# Binder substitutions at the NIP7 PUA domain

The target was the PUA domain of the 60S ribosome subunit biogenesis protein NIP7 homolog from Dictyostelium discoideum.

Target sequence: KYKVWVKPSSEMSWMYGNNLLKAGLGRITEDTPANQGVVLFSMNDVPIGFGVTSKSTHECRKLDPQALVVYHYGDVG

Starting minibinder: SSNESTPAGRNLAANARRQGKSTPDEFFSIDFARGAIRLFRRALREYLREGDPALRRHIRTARRLIRQAERVLARLEERERNQ

Folding the sequences together gives this model.
């Protein structure tokens, strides 16, 4: 239900297991809560993972580009 | 072993614990995991129907995501049984 789209510039970083930062956030569903499981997509709507939001949709608007917005699932390795 | 006792070494371990010990499973519901699996399987089915060699990476990724989501689901179901 809740979804996050990752900018092309951050897609490879995400695929390698890194968390998503605000600078790489392309789009997020309205009214997504913080600490919510989400599925992540490329801007071409290709699924590229799942994770947990660090901040809500509203909070994401105010973040510095370096702030963390989605934790990678954490299965790195 | 005395080399690893520096304050910097301890700070790195604390950061890793904070970042890595928070197993994301507790933030996922069983319903979320099932929905994610359905979504990834639908994508995989579509890619396989196309048969386009350019989709090979997409297929590989979808299969990986299905396995990951299935492991999360299994752990969530096990945790619920043991509670």
């Amino acid at each position: 239900k809740y979804k996050v789209w990752v900018k092309p510039s951050s897609e490879m970083s995400w695929m390698y297991g890194n968390n998503l930062l605000k600078a790489g956030l392309g789009r997020i569903t309205e009214d997504t809560p913080a600490n919510q499981g989400v599925v992540l997509f490329s801007m071409n709507d290709v699924p590229i993972g799942f994770g947990v939001t660090s901040k809500s949709t509203h909070e994401c608007r105010k973040l510095d580009p370096q702030a963390l917005v989605v934790y990678h699932y954490g299965d790195v390795g | 072993s005395s080399n690893e006792s520096t304050p910097a070494g301890r700070n790195l371990a604390a950061n890793a614990r904070r970042q890595g010990k928070s197993t994301p499973d507790e933030f996922f519901s069983i319903d979320f995991a099932r929905g994610a699996i359905r979504l990834f399987r639908r994508a995989l089915r579509e890619y396989l129907r196309e048969g386009d060699p350019a989709l090979r990476r997409h297929i590989r990724t979808a299969r990986r995501l299905i396995r990951q989501a299935e492991r999360v689901l299994a752990r969530l179901e096990e945790r619920e049984r043991n509670q």

Nothing here was measured; every structure and every effect on binding is a prediction.

## Helices 2 and 3 against the target's strands

In round 1, carrying F27L/F40D, the binder had a far weaker predicted interaction than the starting design, which remained the reference, meaning the best design so far. Binder F27, in a loop, had rested on target N35 and V52, and F40, in helix 2, on target V39, P47 and F50. The variant could not be placed reliably. Burying aspartate among nonpolar residues was probably costly, although this round did not separate the substitutions.

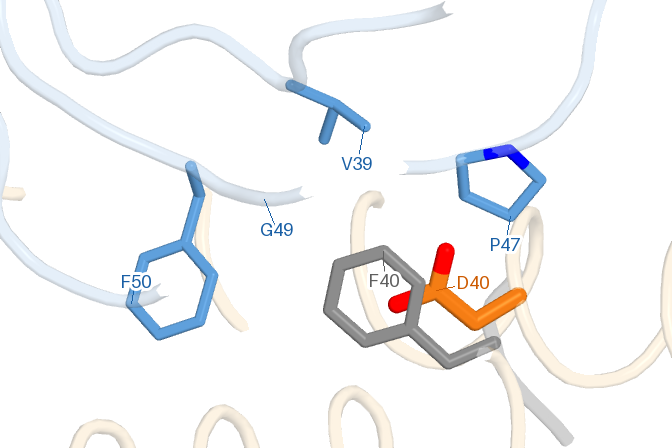
F40D, with the old side chain gray, the new one orange, and target V39, P47, G49 and F50 blue. In every panel, a dashed line is a polar contact in that particular model; the text goes by what most predictions agree on, which may be fewer bonds.

Round 2 brought H58F/R75Q, and predicted binding deteriorated sharply. In helix 3, binder position 58 exchanged target V46 for M15, while position 75 lost a marginal contact with target Y73. Binder L65 also left target P47. New contacts, including a backbone hydrogen bond between binder F27 and target G37, evidently did not compensate. Neither substitution could be blamed alone.

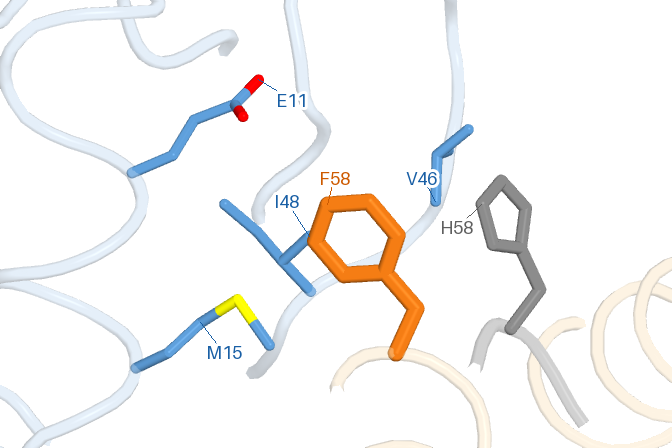
H58F beside target E11, M15, V46 and I48.

Relative to the reference, L39K/A69R made a far poorer predicted binder in round 3. Binder L39 had lain against target V39, F41 and P47, and binder A69 against target F50. No dependable binding arrangement emerged, plausibly because long, charged side chains suited these nonpolar sites badly.

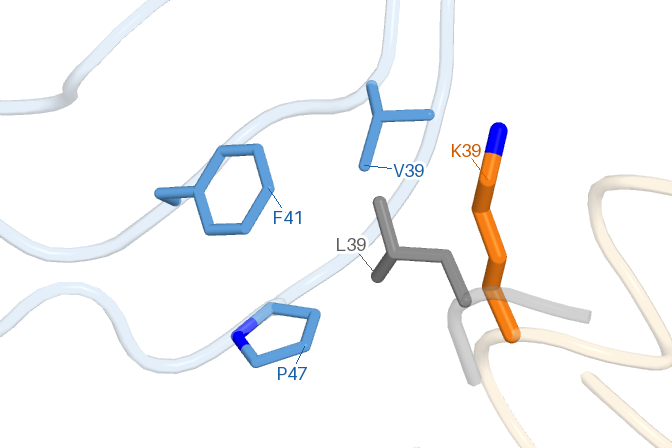
L39K with target V39, F41 and P47.

In round 4, the L39I/Q68D form was predicted to grip the target more tightly and became the reference. The binder shifted, with I39 keeping target V39 and F41 but leaving P47, while D68 touched target F50 as glutamine had. Isoleucine preserved the hydrophobic character of position 39, but the contacts did not explain the gain or assign it to either substitution.

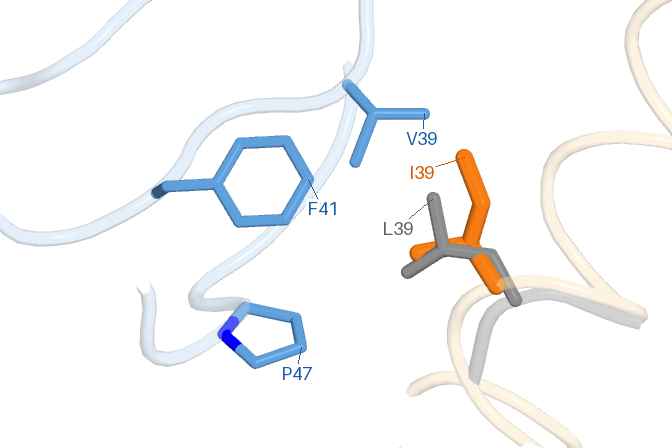
L39I with target V39, F41 and P47.

The verdict on F32L in round 5 was that computed binding worsened. Binder F32, in helix 2, had spanned target G37, V38, V39 and F50, whereas leucine reached only G37. The binder moved, gaining helix 1 contacts with target V52 and Y71 while its I39 lost target V39. A broad, flat ring apparently covered these strands better than a smaller branched side chain.

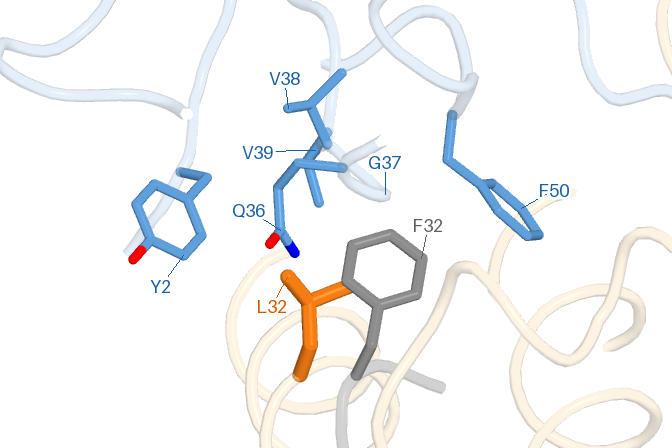
F32L near target G37, V38, V39 and F50.

## The binder's loop and helix 3

Carrying G20S in round 6, the binder roughly matched the reference in predicted affinity, and the substitution was not kept. Neither glycine nor serine at this loop position made lasting contact with the target, which probably explained the tolerance.

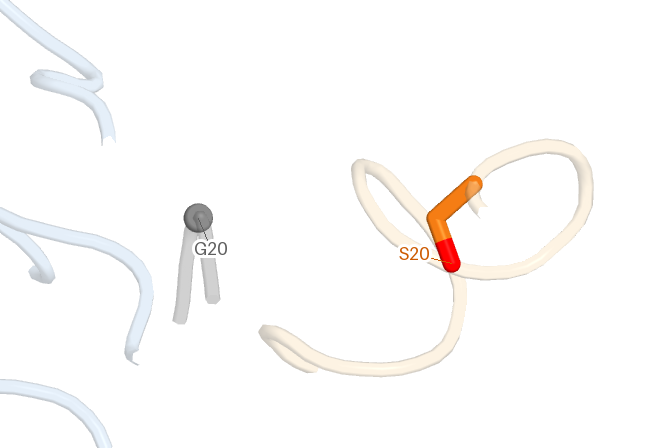
G20S, with the old binder overlaid on the new pose and no target residue near enough to draw.

With L65F in round 7, modelled binding deteriorated. Binder L65, in helix 3, had touched target P47, I48 and G49, and phenylalanine retained only the latter two. The binder repositioned, gaining contacts such as I39 with target P47 but separating its H58 from target V46. The ring may have been too bulky to sit where leucine had.

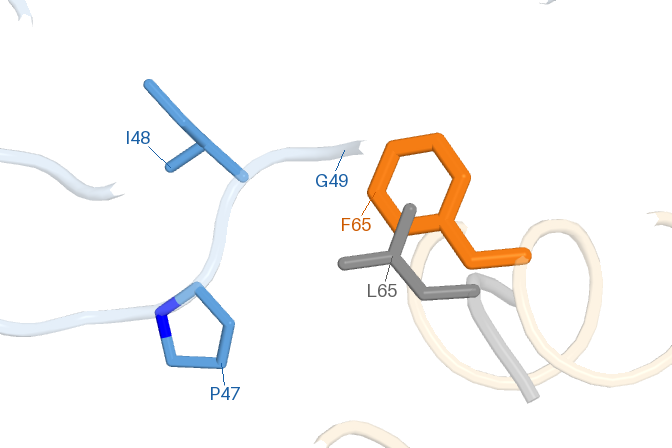
L65F beside target P47, I48 and G49.

Against the reference, T23L/D68F produced a much poorer predicted binder in round 8. Binder T23, in the loop, had hydrogen-bonded to the backbone of target H72. Leucine, which has no hydroxyl, lost that bond, although it still touched target V52 and Y73 and bonded to Y73 through its own backbone. Binder F68 extended beyond target F50 to Y73 and G74, but binder V72 lost F50, I39 lost target V39, and R75 lost a hydrogen bond to target Y73. The missing hydroxyl, crowding by the new ring, or both could have been responsible.

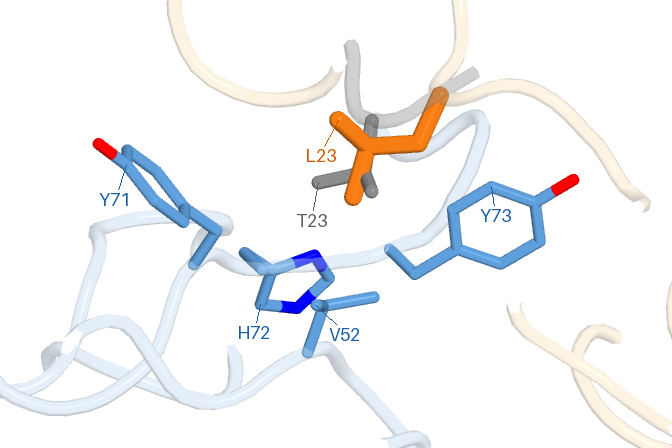
T23L with target V52, Y71, H72 and Y73.

The H58R form of round 9 held the target more tightly in the prediction and became the reference, retaining L39I/Q68D. Arginine lay against target V46 just as histidine had, so the contacts left the gain unexplained. Attraction to nearby target E11 was conceivable, but no salt bridge was seen.

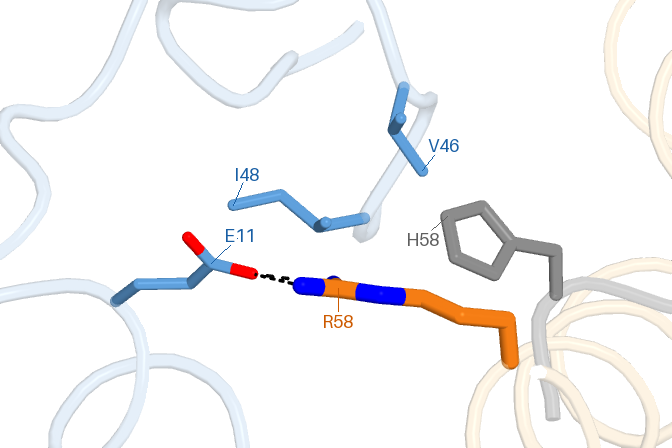
H58R near target E11, V46 and I48.

## Helices 1 and 2 around target Y71 and G37

For L12P in round 10, the verdict was worse predicted binding. Binder L12, in helix 1, had nestled against target V52, Y71 and Y73. Proline merely grazed target V76 in a shifted complex. It gave up that hydrophobic packing and, lacking a backbone amide hydrogen, may also have disturbed the helix.

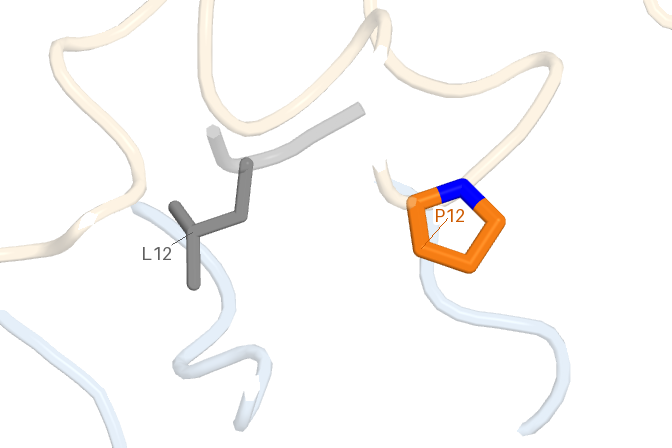
L12P, with the old binder superimposed on the new pose and no target residue within drawing range.

Carrying F32Y in round 11, the binder formed a far weaker predicted interaction than the reference. Tyrosine hydrogen-bonded to the backbone of target G37, V38 and V39, but lost the packing that phenylalanine had made on V39 and F50. Those bonds may not have repaid the cost of removing a hydroxyl from water. Together with F32L, this suggested that the site favored a ring without a polar tip.

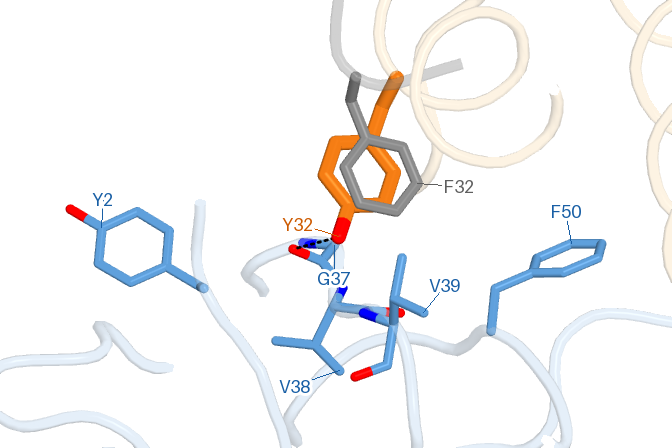
F32Y among target Y2, G37, V38, V39 and F50.

Round 12 introduced N15F, and predicted binding improved, making this variant the reference. Binder N15, in helix 1, had hydrogen-bonded to target N35 and touched Y71. Phenylalanine leaned on both, while binder Q19 took up a hydrogen bond to N35. The gain plausibly came from covering more surface while N35 kept a polar partner.

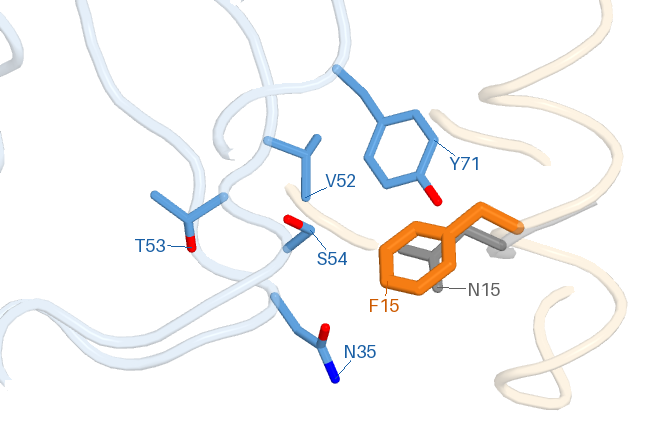
N15F with target N35, V52, T53, S54 and Y71.

## The binder's N-terminus and helix 3

Relative to the reference, N3M/R71L gave a roughly equivalent predicted binder in round 13 and was not retained. Binder N3 had only brushed target D75 and V76, and methionine found no stable partner. Binder R71 had formed a salt bridge with target D75 in the starting design, but in this reference it made no persistent contact, and neither did leucine. There was apparently little to lose at either position.

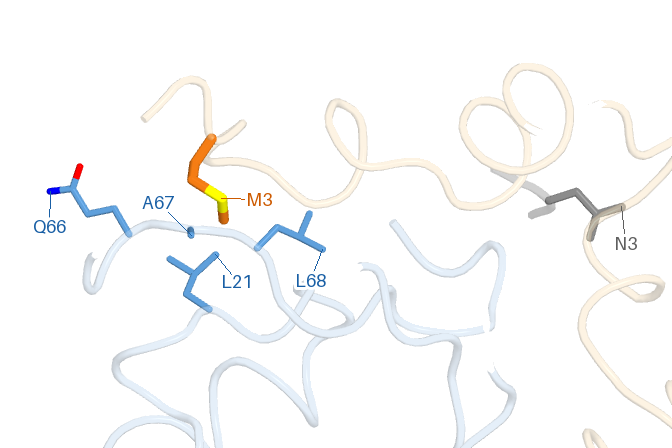
N3M near target L21, Q66, A67 and L68, with the old binder overlaid on the new pose.

In round 14, the T61K form was expected to grip about as tightly as the reference, which stayed unchanged. Both side chains touched target M15, lysine perhaps through its hydrocarbon stem, leaving its charge in water. Contacts changed elsewhere with no clear net effect: binder R10 reached target N19 and L68, for example, while binder N11 left target Y71.

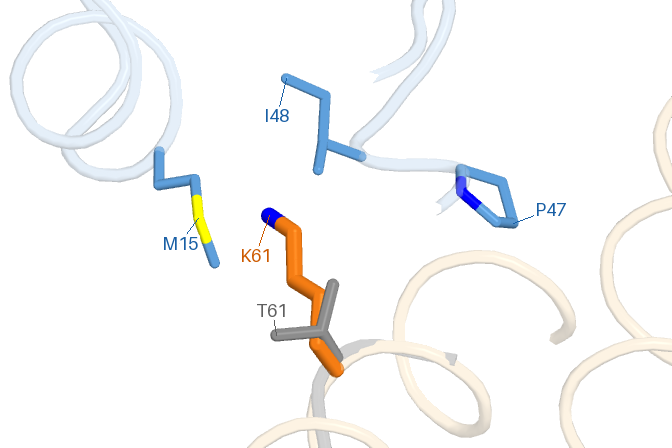
T61K beside target M15, P47 and I48.

The computed verdict on S1F/A69V in round 15 was weaker binding. Binder F1 settled against target V76 and G77, where serine had scarcely reached V76, and V69 kept alanine's contact with target F50. However, binder D68 came close to the likewise negative target D75, and binder I39 lost target P47, a contact present again in this reference. Valine's extra bulk might have nudged helix 3, but its effect was not isolated.

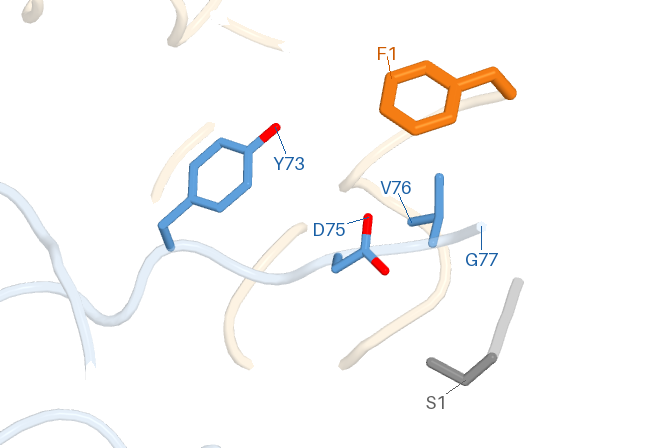
S1F near target Y73, D75, V76 and G77, with the old binder superimposed on the new pose.

## The patch around target N35

Carrying F27L alone in round 16, the binder about matched the reference in predicted affinity, and F27 was retained. Leucine kept target V52 but let go of N35. Among other changes, binder D25 gained target Y73, while binder L12 lost target V52 and R75 lost its bond to Y73. This tolerance pointed to F40D as the likelier cause of the large loss in round 1, although the surrounding sequence had since changed.

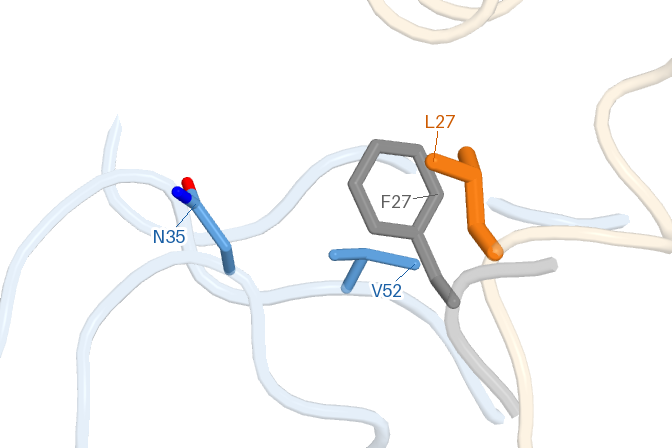
F27L with target N35 and V52.

With F15I in round 17, predicted binding persisted essentially unchanged, and the reference stood. Isoleucine kept target Y71 but no longer touched N35. Binder N11 left Y71, while the backbone of binder R10 bonded to target N19. Read alongside N15F, this suggested that hydrophobic contact with Y71 mattered more than an aromatic ring.

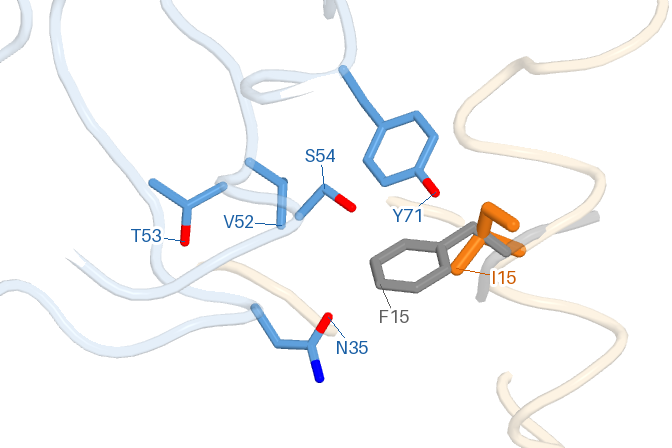
F15I with target N35, V52, T53, S54 and Y71.

## The whole interface

The best design overall came from round 12. It carried N15F/L39I/H58R/Q68D and was predicted to bind far better than the start, with a confidently modelled interface.

Final sequence: SSNESTPAGRNLAAFARRQGKSTPDEFFSIDFARGAIRIFRRALREYLREGDPALRRRIRTARRLIRDAERVLARLEERERNQ

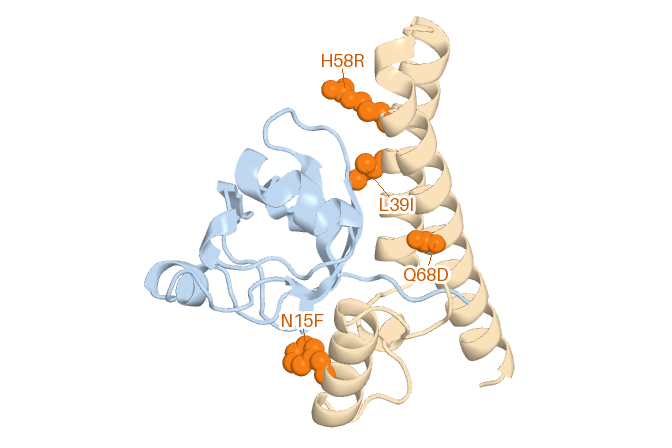
The final complex, with the target pale blue, the binder pale orange and side chains differing from the start as orange spheres.

The predictions favored a largely hydrophobic binder face over target V39, P47, F50, V52, Y71 and Y73. Single substitutions supported phenylalanine at binder position 32, leucine at 12 and 65, phenylalanine or isoleucine at 15, and arginine at 58. I39 and D68 were favored as a pair, and paired substitutions also suggested keeping F40, a small A69 and possibly T23. Binder F28 and V72 covered target F50 and Y73 but were never varied, while positions 3, 20, 27, 61 and 71 tolerated the replacements tried.

The predictions argued against shrinking binder F32 or giving it a hydroxyl, putting a ring at 65, or placing proline at 12. Less directly, they disfavored charges at 39, 40 and 69. Extra contacts or hydrogen bonds were no guarantee of better predicted binding, particularly when existing nonpolar packing was lost in exchange.